# Nanobody variants against a bacterial DUF488 domain-containing protein

The nanobody covers a patch of this DUF488 domain-containing protein where helices meet loops. One helical stretch presents proline, glycine, histidine and glutamate, and beside it tryptophans lie among charged side chains. All structures and binding outcomes described here come from computation, not measurement.

Target sequence: MTDISLRRAYDPPLPQEGRRVLVDRLWPRGISRETLGADLWLKEIAPSDELRHWFGHDPEKWPEFRRRYGAELDANPGPLHELRALIRKGPVTLLYGARDTQHNNAVALRDYLAQ

Starting nanobody: EVQLVESGGGLVQPGGSLRLSCAASGFTGSIRYMGWFRQAPGQEREFVALIFWSDGYTDYSDSARGRFTISRDNAKNTVYLQMNSLKPEDTGVYFCAAVADPPGDPGFSDEYWGQGTQVTVSS

Co-folded model of the target and the binder:
Amino acid sequence: MTDISLRRAYDPPLPQEGRRVLVDRLWPRGISRETLGADLWLKEIAPSDELRHWFGHDPEKWPEFRRRYGAELDANPGPLHELRALIRKGPVTLLYGARDTQHNNAVALRDYLAQ
Amino acid sequence: EVQLVESGGGLVQPGGSLRLSCAASGFTGSIRYMGWFRQAPGQEREFVALIFWSDGYTDYSDSARGRFTISRDNAKNTVYLQMNSLKPEDTGVYFCAAVADPPGDPGFSDEYWGQGTQVTVSS
Repeated sequence: MTDISLRRAYDPPLPQEGRRVLVDRLWPRGISRETLGADLWLKEIAPSDELRHWFGHDPEKWPEFRRRYGAELDANPGPLHELRALIRKGPVTLLYGARDTQHNNAVALRDYLAQ
Repeated sequence: EVQLVESGGGLVQPGGSLRLSCAASGFTGSIRYMGWFRQAPGQEREFVALIFWSDGYTDYSDSARGRFTISRDNAKNTVYLQMNSLKPEDTGVYFCAAVADPPGDPGFSDEYWGQGTQVTVSS
């Protein structure tokens, strides 16, 4: 089953999350590697610094952010190949640091992968 | 220090061929994949081809598929890009890139880039 979950890096892990993959370019502040428990930090899949700064967590920019990030993902097959291989093997949880649980790069990435 | 050094660029006529090489040195960890990107003047850098070190998986941009072949030489830590049927649109600086894990930090990779080699396809 292709099962992709999302989890804020600052929240405790849940049972049955499978492989935990951090998809931010920057490491979440104040969290040790031991506490986060990421199996993979796939920072190469994160939005570009330019796109991240432009977005600035502004919900009004969300539709355009999704479009522009999707275009970046179309042009970035390396980390996509790695992530898809993990998903084929079992459950995957995408970790992210953003406070907005509805408008962040992990949501956009999950939606991209579901297409 | 980690270095990626590209070679093999040059001037060719349309329809010609070139073979690019990228020699990797100074890695103290594990390469996950290597690839080629290119950049024409005034344009953003674009993906051309990649090859994974563990399973040999390759992928190509639409413009490269069928004309370019990426390969590697395990003994030399070198990746190659064979470019056939070159078109003026292929003109640009070709960059080698690698994603590699440092030793002791599996899954915590960094990106490395070469300085580029010029490819010019012109009559």

Numbering runs sequentially along each chain, not by an antibody scheme. Every swap is made in the binder and compared with the working design, the best so far.

## Phenylalanine in place of Tyr57

Phenylalanine in place of CDR2's Tyr57 is predicted to be neutral. Either ring packs against target His81, so the hydroxyl appears dispensable. The binder's Glu44 also comes near the like-charged target Glu50. Tyrosine stays.

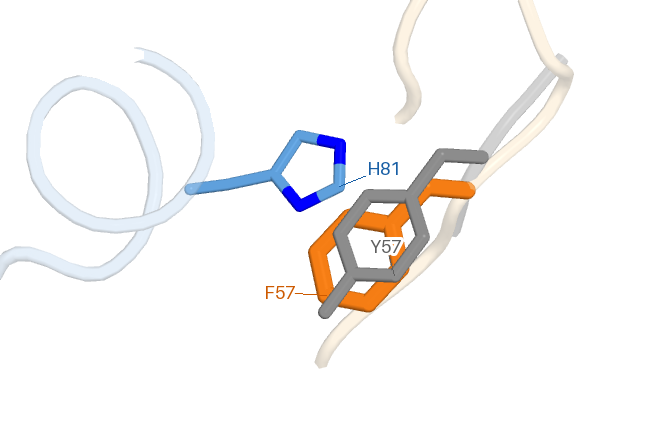
Tyr57 (old, gray) and phenylalanine (new, orange) beside target His81 (blue). Throughout, dashed lines are the polar contacts of just the one model drawn; only those that persist from model to model count as bonds in the text.

## Tryptophan in place of Phe108

With tryptophan at CDR3 position 108, the variant ranks about the same. Like phenylalanine, it rests against target Trp27, Arg33 and Trp41. The site seems to accept a larger aromatic ring without rewarding it, and Phe108 remains.

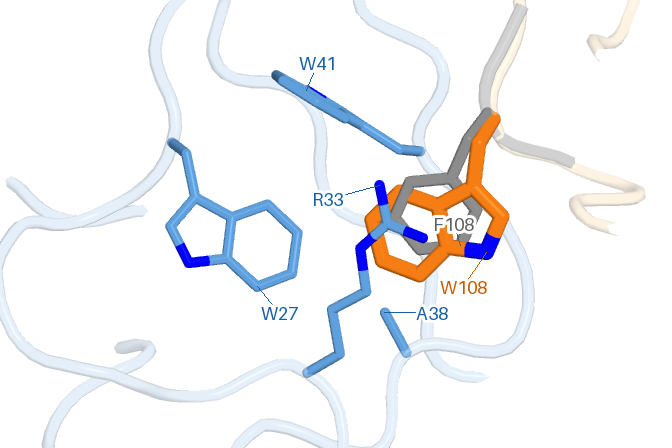
Tryptophan replacing Phe108, with target Trp27, Arg33, Ala38 and Trp41.

## Alanine in place of Asp55

Alanine at CDR2 position 55 ranks far worse and is dropped. Aspartate only grazes target His81, yet without it the binder cannot be placed reliably. So slight a contact does not explain so large a loss.

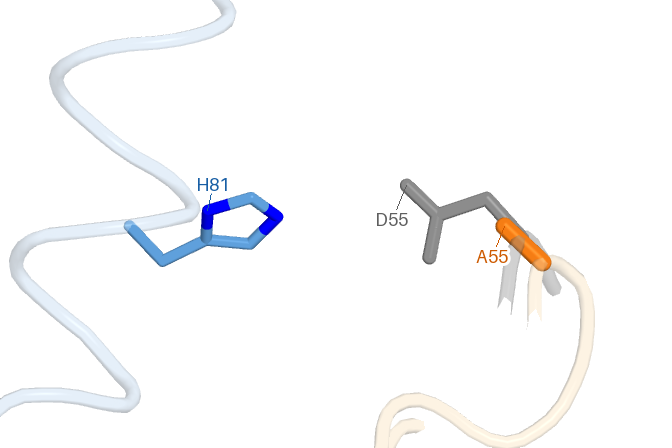
Alanine replacing Asp55, overlaid on the earlier design's pose near target His81.

## Leucine in place of Asp105

Swapping CDR3's Asp105 for leucine leaves the ranking essentially unchanged. A salt bridge to target Arg33 gives way to a glancing contact, suggesting that this charge pair adds little overall. The working design keeps aspartate.

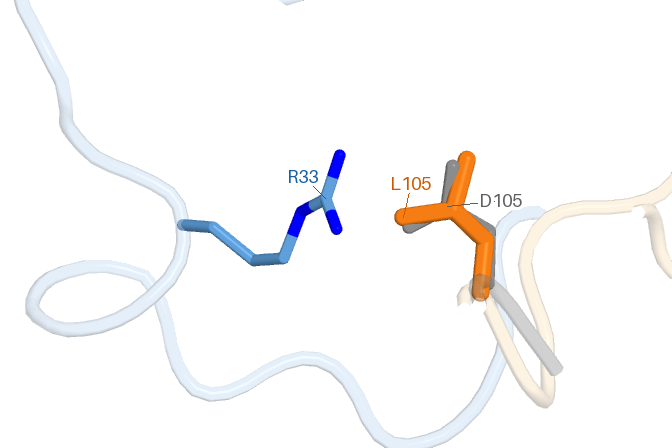
Leucine replacing Asp105, beside target Arg33.

## Leucine in place of Phe52

Leucine at CDR2 position 52 is predicted to be deleterious. Phenylalanine lies against target Gly78, His81 and Glu82, whereas the variant has no dependable pose. A flat ring may cover the helix surface exposed at glycine better than a branched chain does. Phe52 stays.

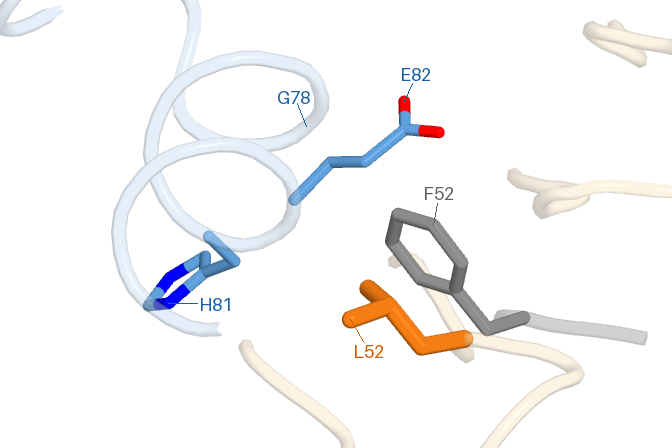
Leucine replacing Phe52, with target Gly78, His81 and Glu82.

## Asparagine in place of Arg32

The variant with asparagine at CDR1 position 32 ranks level with the working design and is not adopted. Arginine forms a salt bridge with target Glu82, which the shorter, uncharged amide scarcely reaches. Losing that bridge carries no evident net cost here.

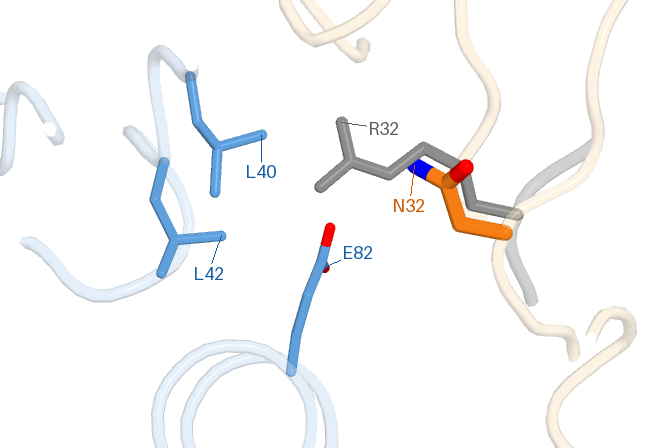
Asparagine replacing Arg32, with target Leu40, Leu42 and Glu82.

## Lysine in place of Glu111

Lysine in place of CDR3's Glu111 ranks better and enters the working design. Glutamate only brushes target Glu44, while lysine packs against it, although binder Ser109 loses its hydrogen bond to that residue. Replacing a negative charge with a positive one beside a carboxylate plausibly accounts for the gain.

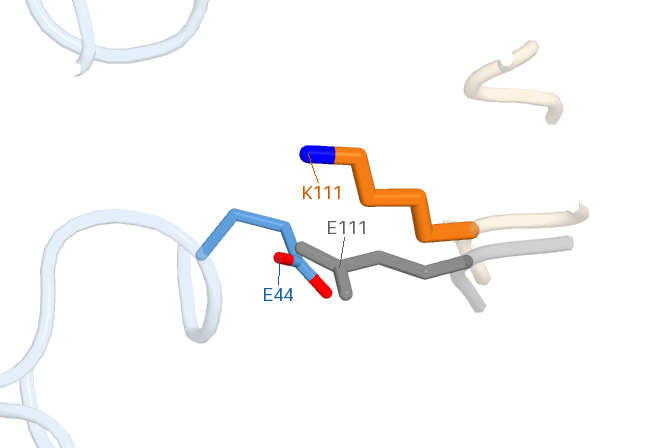
Lysine replacing Glu111, beside target Glu44.

## Glutamate in place of Ser109

Glutamate at CDR3 position 109 is predicted to be beneficial and is carried forward alongside Lys111. Serine by now makes only marginal contact with target Lys43. Glutamate packs against target Leu40 and has a backbone hydrogen bond to target Lys43.

Elsewhere, binder Asp59 settles against target Pro77, and binder Lys111 forms a salt bridge with target Glu44. These gains may outweigh bringing the new carboxylate close to target Glu82.

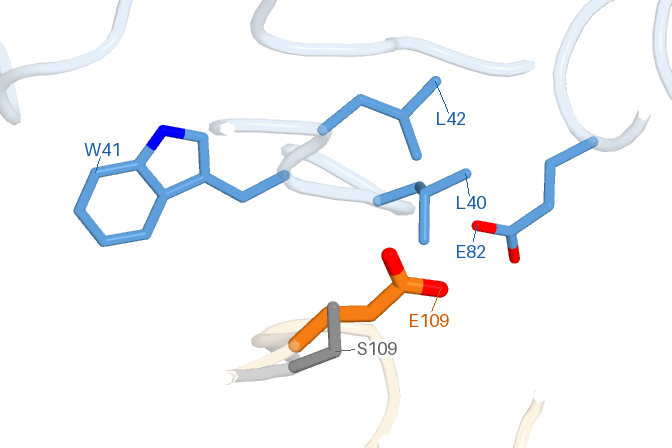
Glutamate replacing Ser109, with target Leu40, Trp41, Leu42 and Glu82.

## Lysine in place of Arg32

With lysine at CDR1 position 32, the variant ranks better. Both arginine and lysine form a salt bridge with target Glu82, so the contacts leave the gain unexplained; lysine's smaller charged tip may simply fit more easily. The working design now carries Lys32, Glu109 and Lys111.

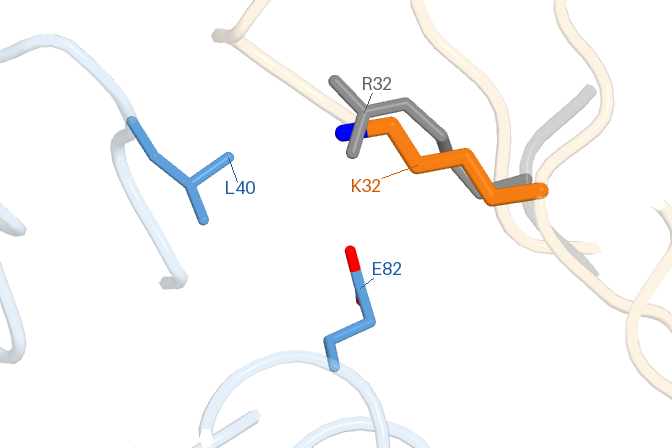
Lysine replacing Arg32, with target Leu40 and Glu82.

## Threonine in place of Asp55

Threonine at CDR2 position 55 is predicted to be neutral. Aspartate now hydrogen-bonds to target His81, while threonine makes no lasting target contact, so that bond seems expendable. A small polar residue might support the loop in a way alanine cannot, though alanine was tried in a different background. Asp55 is retained.

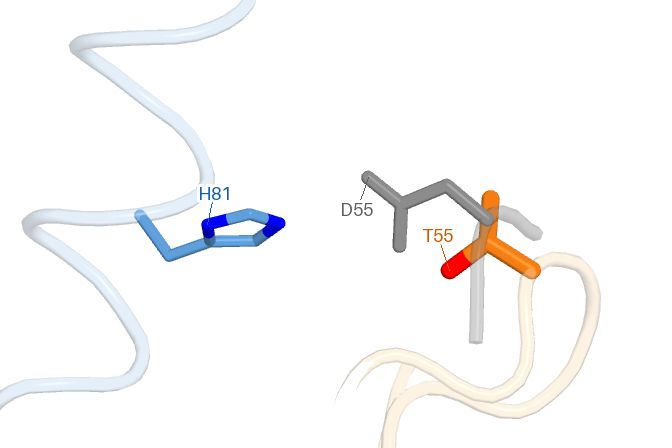
Threonine replacing Asp55, near target His81.

## Phenylalanine in place of Tyr33

Changing CDR1's Tyr33 to phenylalanine is predicted to be strongly deleterious, so tyrosine stays. Both rings pack against target Gly78 and Glu82. The swap removes only the hydroxyl, which points to a role for that group that the contacts do not reveal.

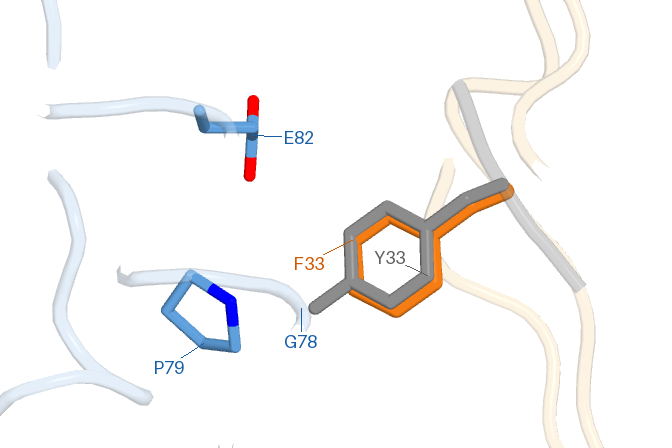
Phenylalanine replacing Tyr33, with target Gly78, Pro79 and Glu82.

## Threonine in place of Tyr57

Threonine at CDR2 position 57 ranks far worse and is discarded. It still touches target His81, but binder Asp55 loses its hydrogen bond to that histidine. Since phenylalanine is tolerated here in the starting design, and the Asp55 bond seems expendable, the missing aromatic ring is the likelier cause.

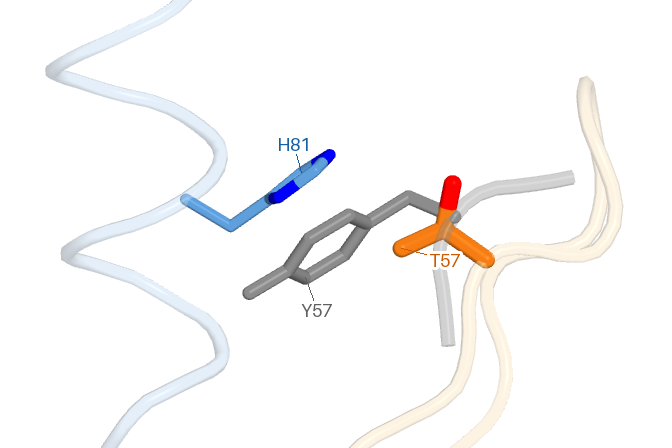
Threonine replacing Tyr57, beside target His81.

## Histidine in place of Phe52

With histidine at CDR2 position 52, the variant ranks far worse. It keeps the packing against target Gly78 and His81 and adds a hydrogen bond to that glycine's backbone. However, target Glu82 loses both its packing with this position and its salt bridge to binder Lys32. Together with the leucine result, this suggests a need for a nonpolar aromatic ring. Phe52 remains.

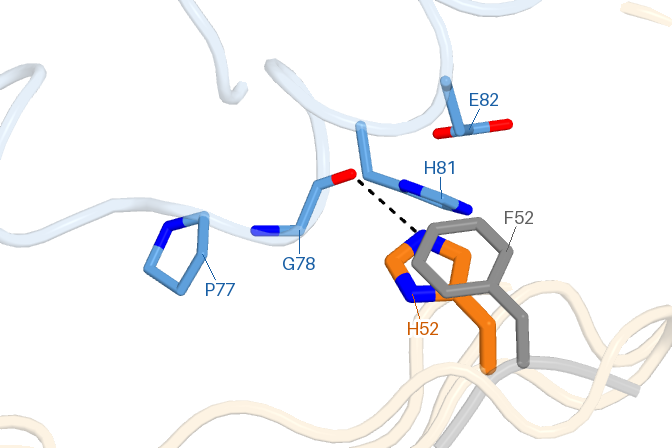
Histidine replacing Phe52, with target Pro77, Gly78, His81 and Glu82.

## Serine in place of Pro102

Serine at CDR3 position 102 makes no appreciable difference to the ranking, and proline is kept. Neither residue touches the target consistently. Binder Asp110 loses its salt bridge to target Lys43, perhaps through a shift in the loop, without apparent penalty.

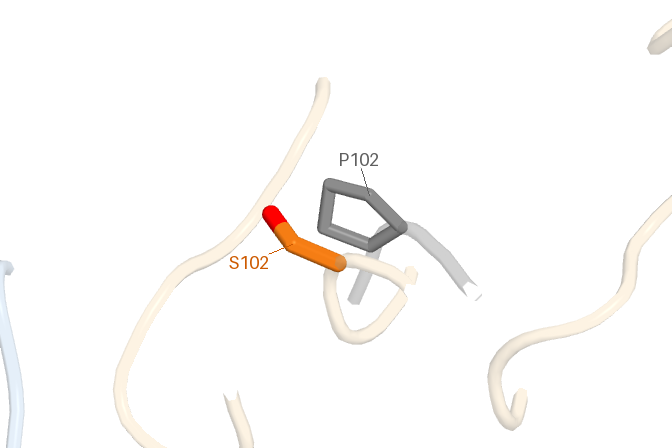
Serine replacing Pro102, with no target residue near enough to draw.

## Methionine in place of Val99

The prediction for methionine at CDR3 position 99 is neutral. Valine has no persistent target contact, while the longer methionine reaches target Glu44. A nonpolar chain probably gains little against a charged residue. Val99 stays.

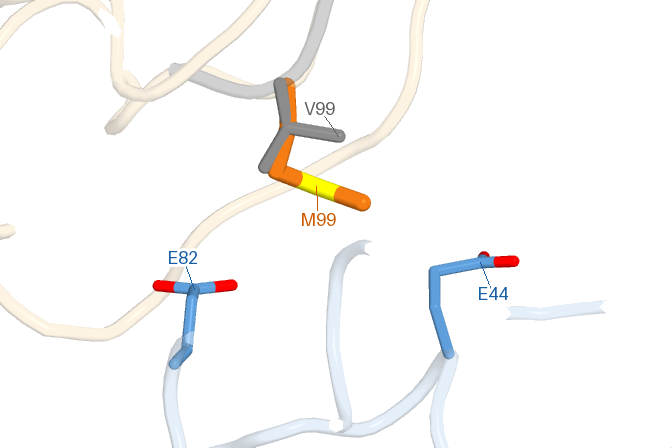
Methionine replacing Val99, with target Glu44 and Glu82.

## Serine in place of Asp59

Serine in place of CDR2's Asp59 ranks about the same and is not taken up. Both side chains lie against target Pro77, a contact that apparently does not depend on charge.

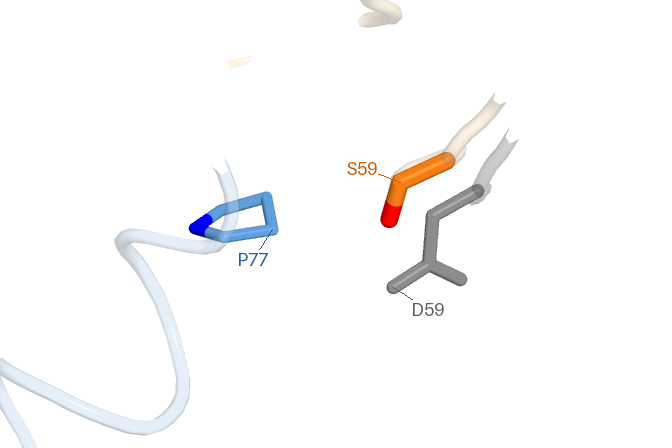
Serine replacing Asp59, beside target Pro77.

## Arginine in place of Tyr33

Arginine at CDR1 position 33 is predicted to be highly deleterious and is rejected. It still packs against target Gly78, and exchanges tyrosine's packing on target Glu82 for salt bridges with target Glu44 and Glu82. As phenylalanine also fares badly, this site seems to need ring and hydroxyl together, and charge pairing does not compensate.

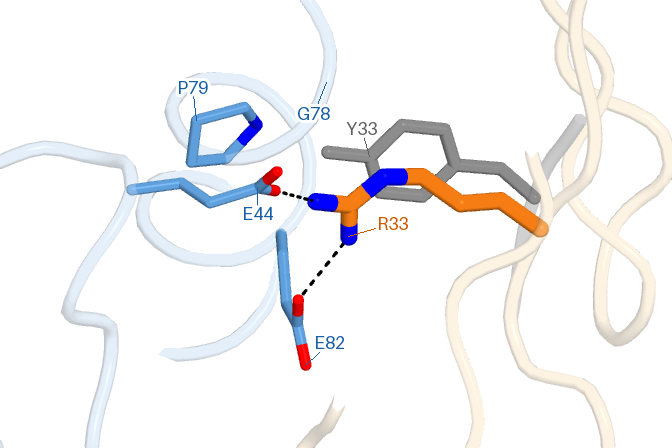
Arginine replacing Tyr33, with target Glu44, Gly78, Pro79 and Glu82.

## The resulting design

The best design has lysine in place of Arg32, glutamate in place of Ser109 and lysine in place of Glu111. It ranks far better than the start, and its interface is predicted with moderate confidence.

Final sequence: EVQLVESGGGLVQPGGSLRLSCAASGFTGSIKYMGWFRQAPGQEREFVALIFWSDGYTDYSDSARGRFTISRDNAKNTVYLQMNSLKPEDTGVYFCAAVADPPGDPGFEDKYWGQGTQVTVSS

In this model, binder Lys111 packs against target Glu44 without the earlier salt bridge. Binder Glu109 remains near target Glu82, but its contacts with target Leu40 and Lys43 are no longer evident, so the explanation for its benefit is tentative.

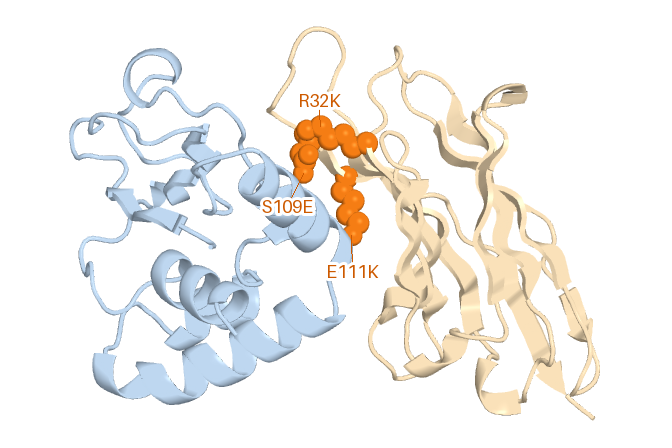
The final complex, with the target pale blue, the binder pale orange and its changed side chains Lys32, Glu109 and Lys111 as orange spheres.

## What this target wants from a binder

The predictions favor aromatic side chains over the target helix bearing Gly78, His81 and Glu82: tyrosine at binder position 33, phenylalanine at 52, and either ring at 57. Nearby, position 55 does best with a small polar residue such as aspartate or threonine. Binder Phe47, Leu50 and Asp59 cover target Pro77, though only the last was varied.

In CDR3, phenylalanine or tryptophan at 108 suits target Trp27, Arg33 and Trp41, while binder Gly107 pairs backbone to backbone with target Trp41. Among charged residues, the predictions favor lysine at 32 facing target Glu82, lysine at 111 facing target Glu44, and glutamate at 109. The salt bridges from binder Asp105 and Asp110 appear less important.

The swaps to avoid are those that remove the ring at 33, 52 or 57, strip the hydroxyl from Tyr33, make the ring at 52 polar, or cut position 55 back to alanine. On this helix, new hydrogen bonds and salt bridges are not predicted to make up for losing a well-fitted aromatic side chain.